Reshaping a nanobody against Pcc1

An arginine projects from a helix of Pcc1, with charged neighbors on one side and a hydrophobic patch on the other. This transcription factor from Euryarchaeota was the target for a 123-residue nanobody. All structures and binding outcomes described here were predicted by computer, and none was measured.

Target sequence: MKDAHIEIVYIHEKAKDIERLLRIEEDSSPFYKTKSQIKTEGNILKIEIESEDIPALRGSFNTFMNWLMAIEEGMKL

Starting nanobody: QVQLVESGGGLVQAGGSLRLSCAASESISSFLDHGWFRQAPGPEREFVATIVGKDVPPYYRNSVKGRFTISRDNAKNTVYLQMNNMKPEDTAVYYCAALKEDSSDRPDYFDYWGQGTQVTVSS

Backbone model:
């Protein structure tokens, strides 16, 4: 049995707002084979993703990175 | 018991414009976040636009960016979606949504939803 994890740590003064936008995006495009959690404490945003399926994990990571890019552009960061 | 009511939907030619309204039964200043979603024939409701808090610019689905504008008018207690340069793929039932309290235990992000308004874009 295999299981792989990725943690993305993003530090920004608007971390909580970014979390809320990520959660809105995730609700519209839920992952099938990946478990994800998004948490913020202060300025630190943590995205944790886990899967037994490496292609699914890679896809979820790329999706989160694409969402972060879109959010940065929308917030003019 | 918060109620959201959409209006302003209808039939429009490609390239045309519509403005959707979402009237709330409470003051919209009491909500943290607002959003618009849409559902075409098929299983999935997709994100369109959102206002999160008060100090963050509105955020849009990439395919509508530059064409749609979300706004709110506290005096009229209404959230709007201005849709310009509309395309046939914008055809859907549009729903407004709102959040009063941020909570980590919610199964869905938004707590309150309208009944939807049909928008049809003909070629």

Numbering runs sequentially along each chain, without an antibody scheme. In the starting model, that arginine, R20, formed a salt bridge with nanobody D33 in CDR1. Nanobody F47, T50, Y109 and F110 surrounded target I24, while Y59 in CDR2 lay against target L21, E25, A70 and I71. Each candidate was compared with the parent sequence, the best design up to that point. Replacements always refer to the nanobody.

The first candidate, T50L with S103N, was a poorer predicted binder. Leucine in CDR2 touched target I24 as threonine had, and position 103 in CDR3 made no steady contact either way. Elsewhere, nanobody F47 and Y109 lost hydrogen bonds to target S28 and R20, which may explain the decline.

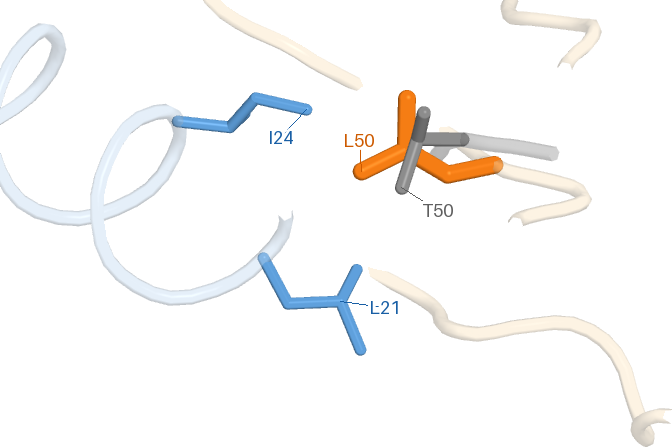
T50L beside target L21 and I24, with the old side chain gray, the new one orange and target residues blue. Throughout, dashed lines are the polar contacts of just the one model drawn; the text counts only contacts that most of the models share.

L32K, Y59H and Y109D together were strongly disfavored by the calculation. Lysine in CDR1 brought a positive charge near target R20. Histidine kept the hydrogen bond to target E25 but lost A70, and aspartate in CDR3 gave up tyrosine's packing on target R20, R23 and I24. Any of these could have contributed.

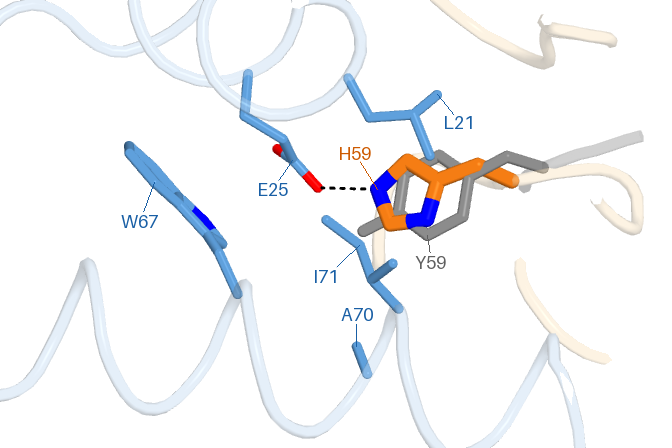
Y59H with target L21, E25, W67, A70 and I71.

Pairing V56N with D108Q was predicted to be helpful. In CDR2, asparagine retained valine's contact with target M75 and added hydrogen bonds to K14 and D17. In CDR3, glutamine removed a negative charge from beside target D27. Both plausibly suited their charged surroundings better, and this candidate became the parent sequence.

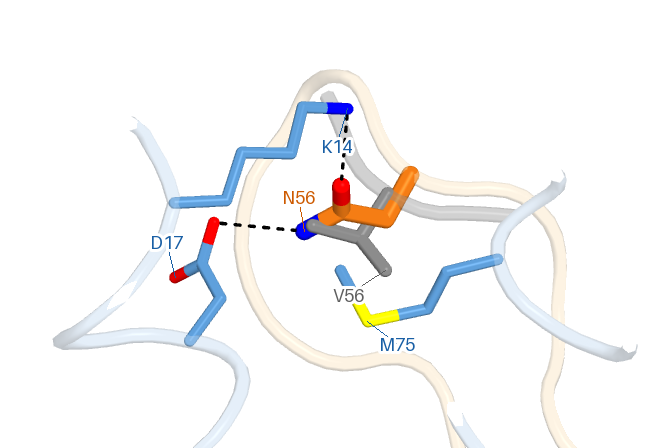
V56N with target K14, D17 and M75.

N56S with P57D came out level in the prediction and was not kept. Serine lost asparagine's contacts. The neighboring aspartate still touched target M75 and formed a salt bridge with K14, but also sat near the negative D17. Gains and losses may have canceled.

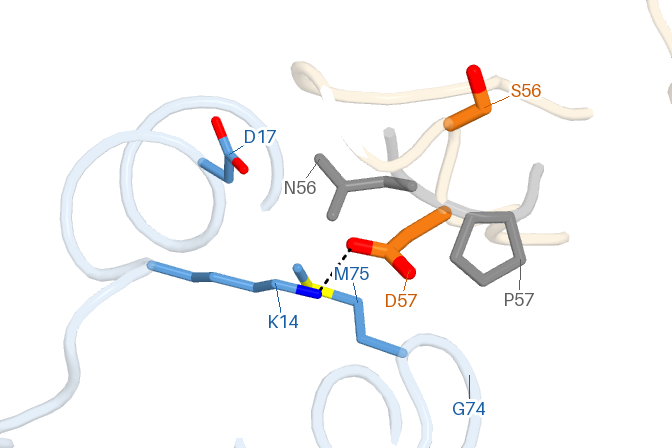
P57D and N56S with target K14, D17, G74 and M75.

The calculation disfavored L32F with D102S. Leucine had only grazed target R20, and phenylalanine found no steady partner. Serine in CDR3 gave up the salt bridge to target K16, and nanobody Y109 lost its hold on R20, so weaker engagement of these basic residues was a possible cause.

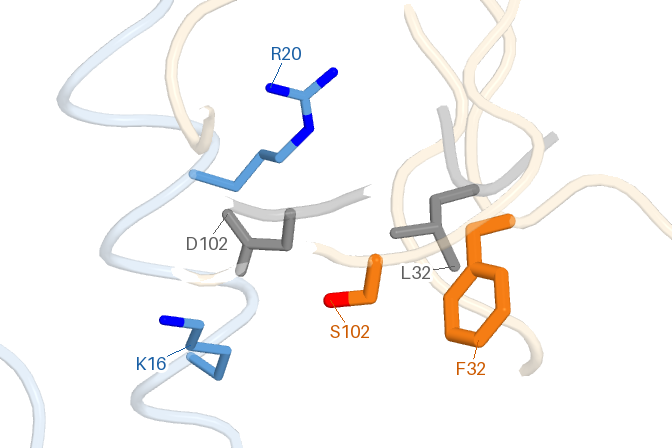
D102S and L32F with target K16 and R20.

F110N alone was predicted to be harmless, though no improvement, and the parent sequence stayed. This CDR3 position lost its packing on target I24, while nanobody D102 gained a salt bridge with R20. The ring appeared dispensable, perhaps because other contacts compensated.

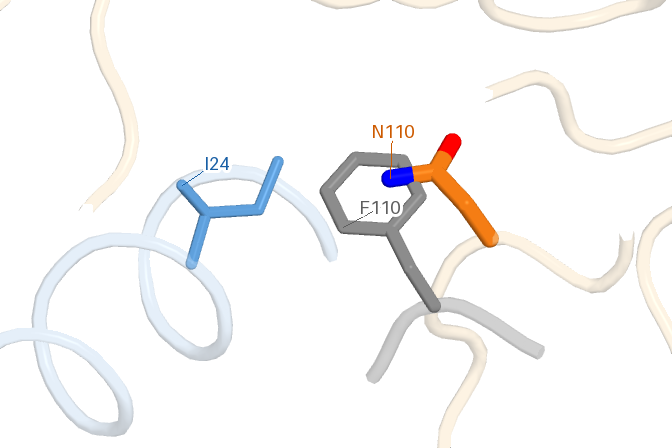
F110N beside target I24.

Three CDR3 replacements, L99A, E101D and Q108N, left the prediction essentially unchanged and were set aside. Positions 99 and 101 had no steady target contact before or after, and asparagine, like glutamine, only brushed target D27. Nanobody D102 switched its salt bridge from target K16 to R20.

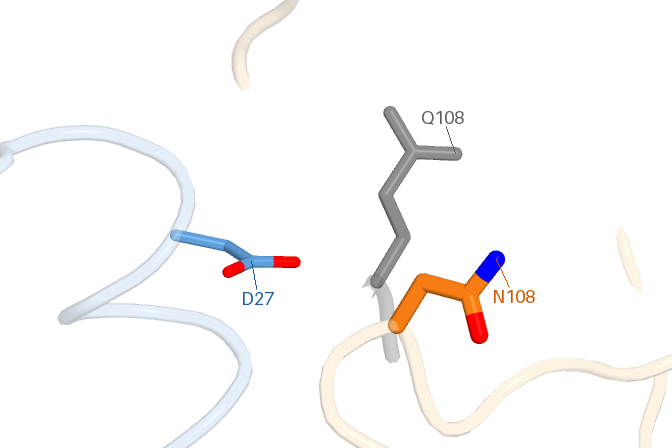
Q108N beside target D27.

The candidate with L32F and Y109D came out behind in the prediction. Neither new side chain held the target, so tyrosine's contacts with target R20, R23, I24 and D27 went unreplaced. The bridge from nanobody D102 to target K16 also disappeared.

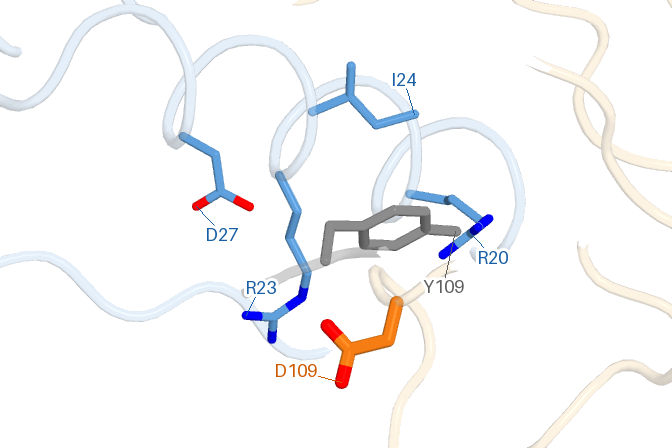
Y109D with target R20, R23, I24 and D27.

H34F, Q108N and Y109E produced a better predicted binder, which became the parent sequence. Glutamate packed against target R23 and I24, perhaps because it reaches farther than aspartate, although it lay near the negative D27. Neither F34 in CDR1 nor N108 made steady contact, but nanobody L32 and D33 now packed on target R20. The contacts did not clearly explain the gain, and no replacement could be credited individually.

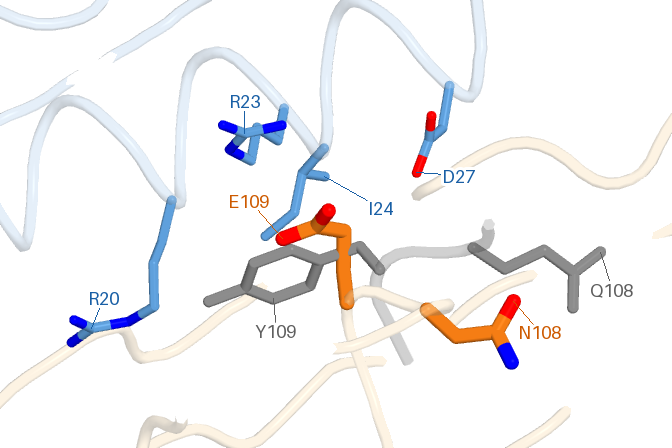
Y109E and Q108N with target R20, R23, I24 and D27.

With Y59R, D102W and F110N, the candidate fell far behind in the prediction. It could not be placed reliably on the target, so its contacts were unknown. It lacked both the tyrosine that had covered target L21, A70 and I71 and the aspartate that had bridged K16 and R20. These were likelier causes than F110N, which had been tolerated earlier.

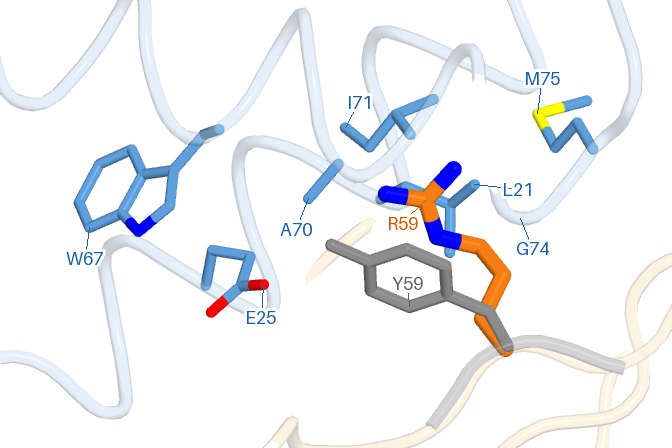
Y59R laid onto the parent's pose, with target L21, E25, W67, A70, I71, G74 and M75.

G53D by itself was predicted to be very harmful. Glycine in CDR2 had sat just at the edge of target D17 and R20, and aspartate placed a like charge beside D17. Repulsion may have contributed, as may the addition of a side chain where there had been none.

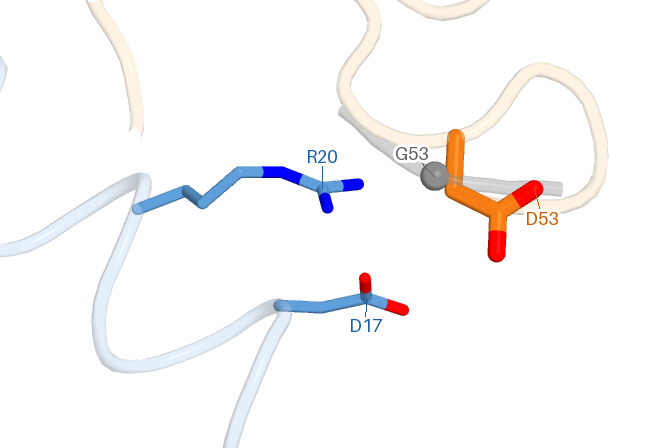
G53D with target D17 and R20.

V52N made a much poorer predicted binder. Valine in CDR2 had nestled against target D17, R20 and L21, whereas asparagine made no steady contact. The two are similar in size, which suggested that this spot needed a nonpolar surface against the leucine and the arginine's carbon chain.

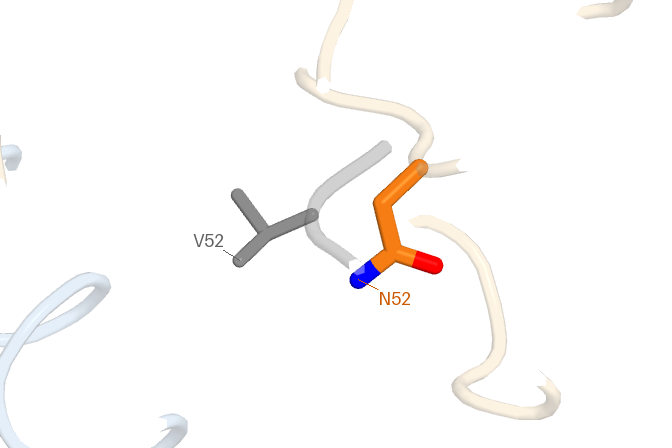
V52N, with the parent laid onto the candidate's pose.

The calculation heavily disfavored L32M, G53T and N56R together. Methionine lost leucine's packing on target R20, threonine made no steady contact, and arginine touched D17 without asparagine's hydrogen bonds. Nanobody V52 also lost its target contacts while framework R61 reached target E25, suggesting a shifted pose.

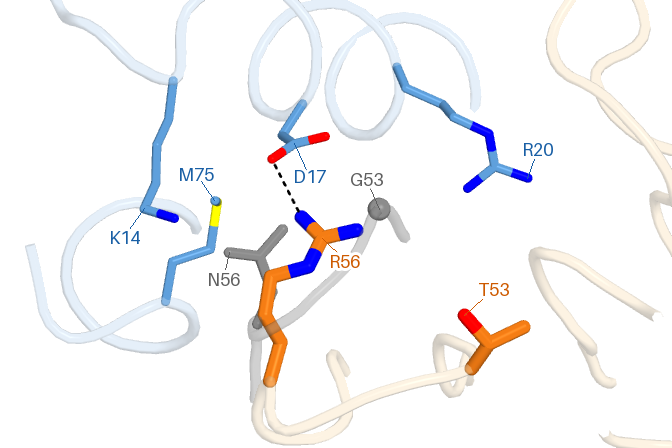
N56R and G53T with target K14, D17, R20 and M75.

Combining D33L, D102E and E109S was predicted to be very harmful. Glutamate at 102 preserved the salt bridges to target K16 and R20. Leucine, however, could only pack on R20, without aspartate's charge pairing, and serine lost contact with target R23 and I24. Those two losses were the more plausible causes.

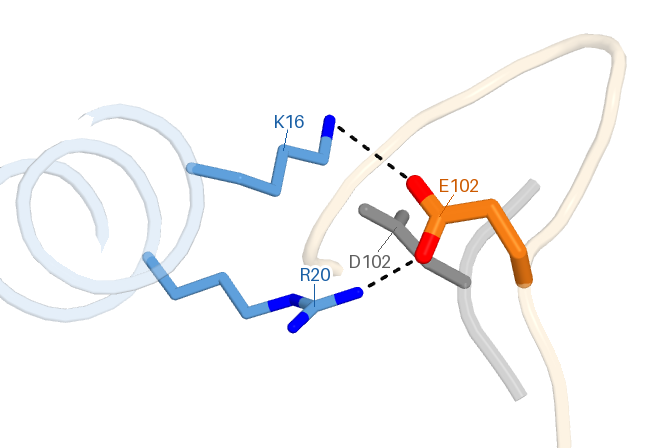
D102E with target K16 and R20.

D33Q, G53Q and P57Y came out far behind in the prediction. No dependable binding pose emerged. The replacements removed the acid paired with target R20, the glycine beside D17 and the proline resting on M75 and K76, and their effects could not be separated.

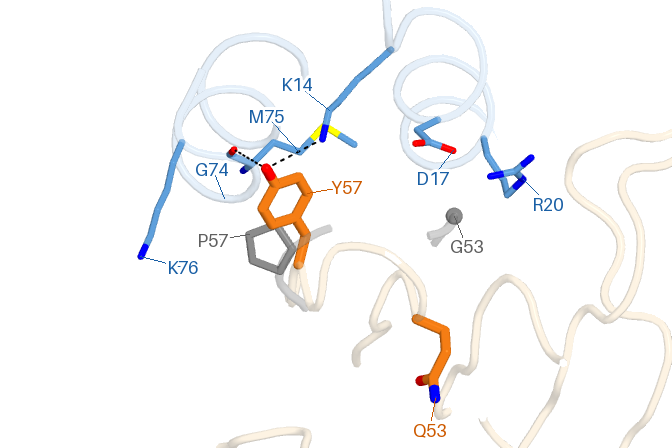
P57Y and G53Q with target K14, D17, R20, G74, M75 and K76.

G53T with F110I also gave a much poorer predicted binder. Its position on the target was uncertain. Because losing phenylalanine's contact with target I24 had been tolerated in an earlier parent, suspicion fell mainly on the branched side chain at 53.

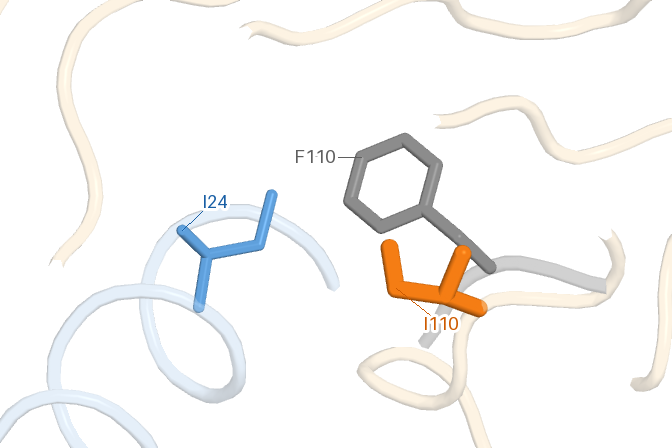
F110I laid onto the parent's pose, beside target I24.

L32Q with G53L was strongly disfavored by the calculation. Glutamine lost leucine's packing on target R20, the new leucine found no steady partner, and nanobody V52 came away from target D17 and R20. Acidic, polar and nonpolar residues at 53 had all accompanied large declines, suggesting a need for glycine's small size or backbone flexibility.

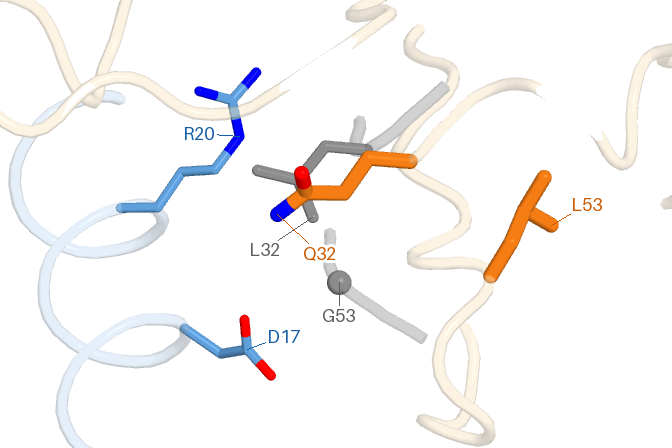
L32Q and G53L with target D17 and R20.

On its own, Y59G was predicted to be severely harmful. The model no longer settled on a credible pose. Glycine could supply neither the ring that covered target L21, A70 and I71 nor the hydrogen bond to E25, so this tyrosine appeared to be an anchor.

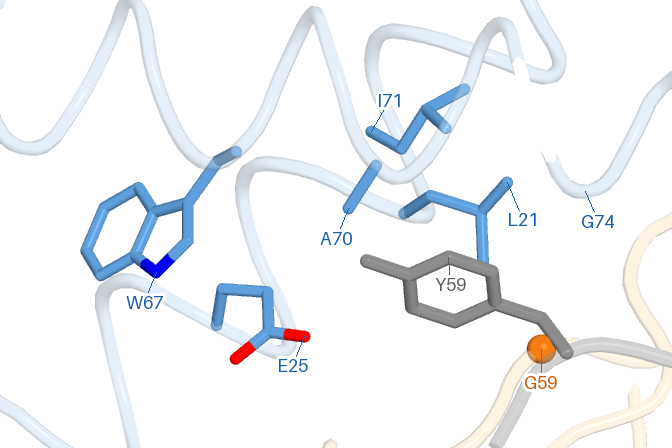
Y59G with target L21, E25, W67, A70, I71 and G74.

T50Y came out ahead in the prediction and became the parent sequence. Threonine had touched only target I24, whereas tyrosine spanned L21 and I24. In CDR3, P107 gained packing on target R23, N108 hydrogen-bonded to D27, and E109 no longer sat close to that acid. The ring probably filled the hydrophobic patch more fully than threonine or the leucine tried earlier.

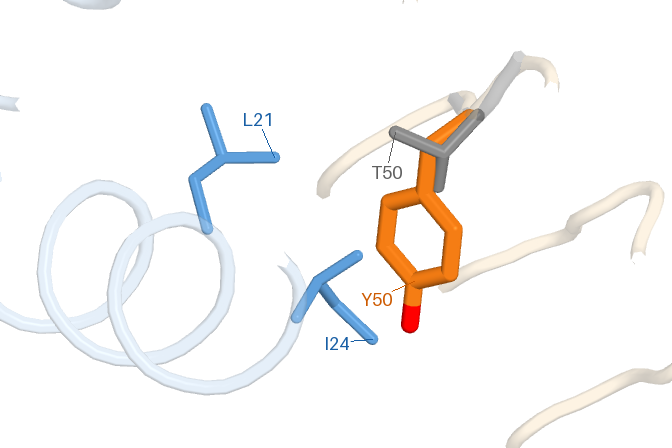
T50Y with target L21 and I24.

That candidate was the best overall, carrying H34F, T50Y, V56N, D108N and Y109E relative to the start. It was a far better predicted binder than the starting nanobody, with a confidently modelled interface.

Final nanobody: QVQLVESGGGLVQAGGSLRLSCAASESISSFLDFGWFRQAPGPEREFVAYIVGKDNPPYYRNSVKGRFTISRDNAKNTVYLQMNNMKPEDTAVYYCAALKEDSSDRPNEFDYWGQGTQVTVSS

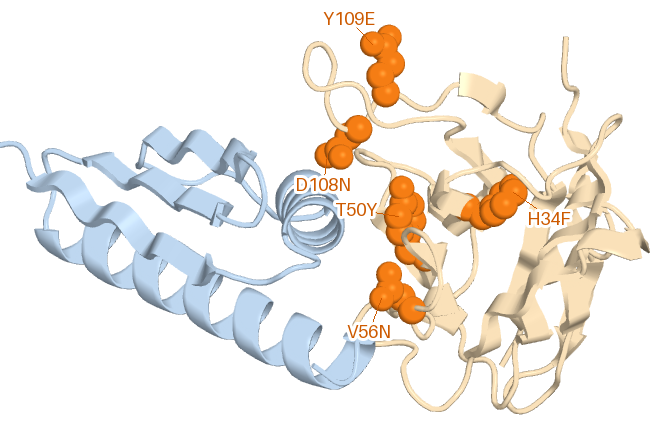
The final complex, with the target pale blue, the nanobody pale orange and side chains that differ from the start as orange spheres.

Against this target, the predictions favor nonpolar and aromatic coverage of L21, I24, A70 and I71. Nanobody Y59, Y50 and V52 supplied it, each supported by a single replacement, alongside framework F47. Around that core they favor acids at nanobody 33 and 102 facing target R20 and K16, and neutral amides at 56, beside target K14 and D17, and at 108, beside D27, although these preferences came from combined replacements. Position 110 was more forgiving, and 109 worked with tyrosine or glutamate, while candidates with shorter residues there fared poorly. The calculations argue against replacing G53, putting a polar residue at 52, stripping the ring from 59, or setting a like charge beside target D17 or R20.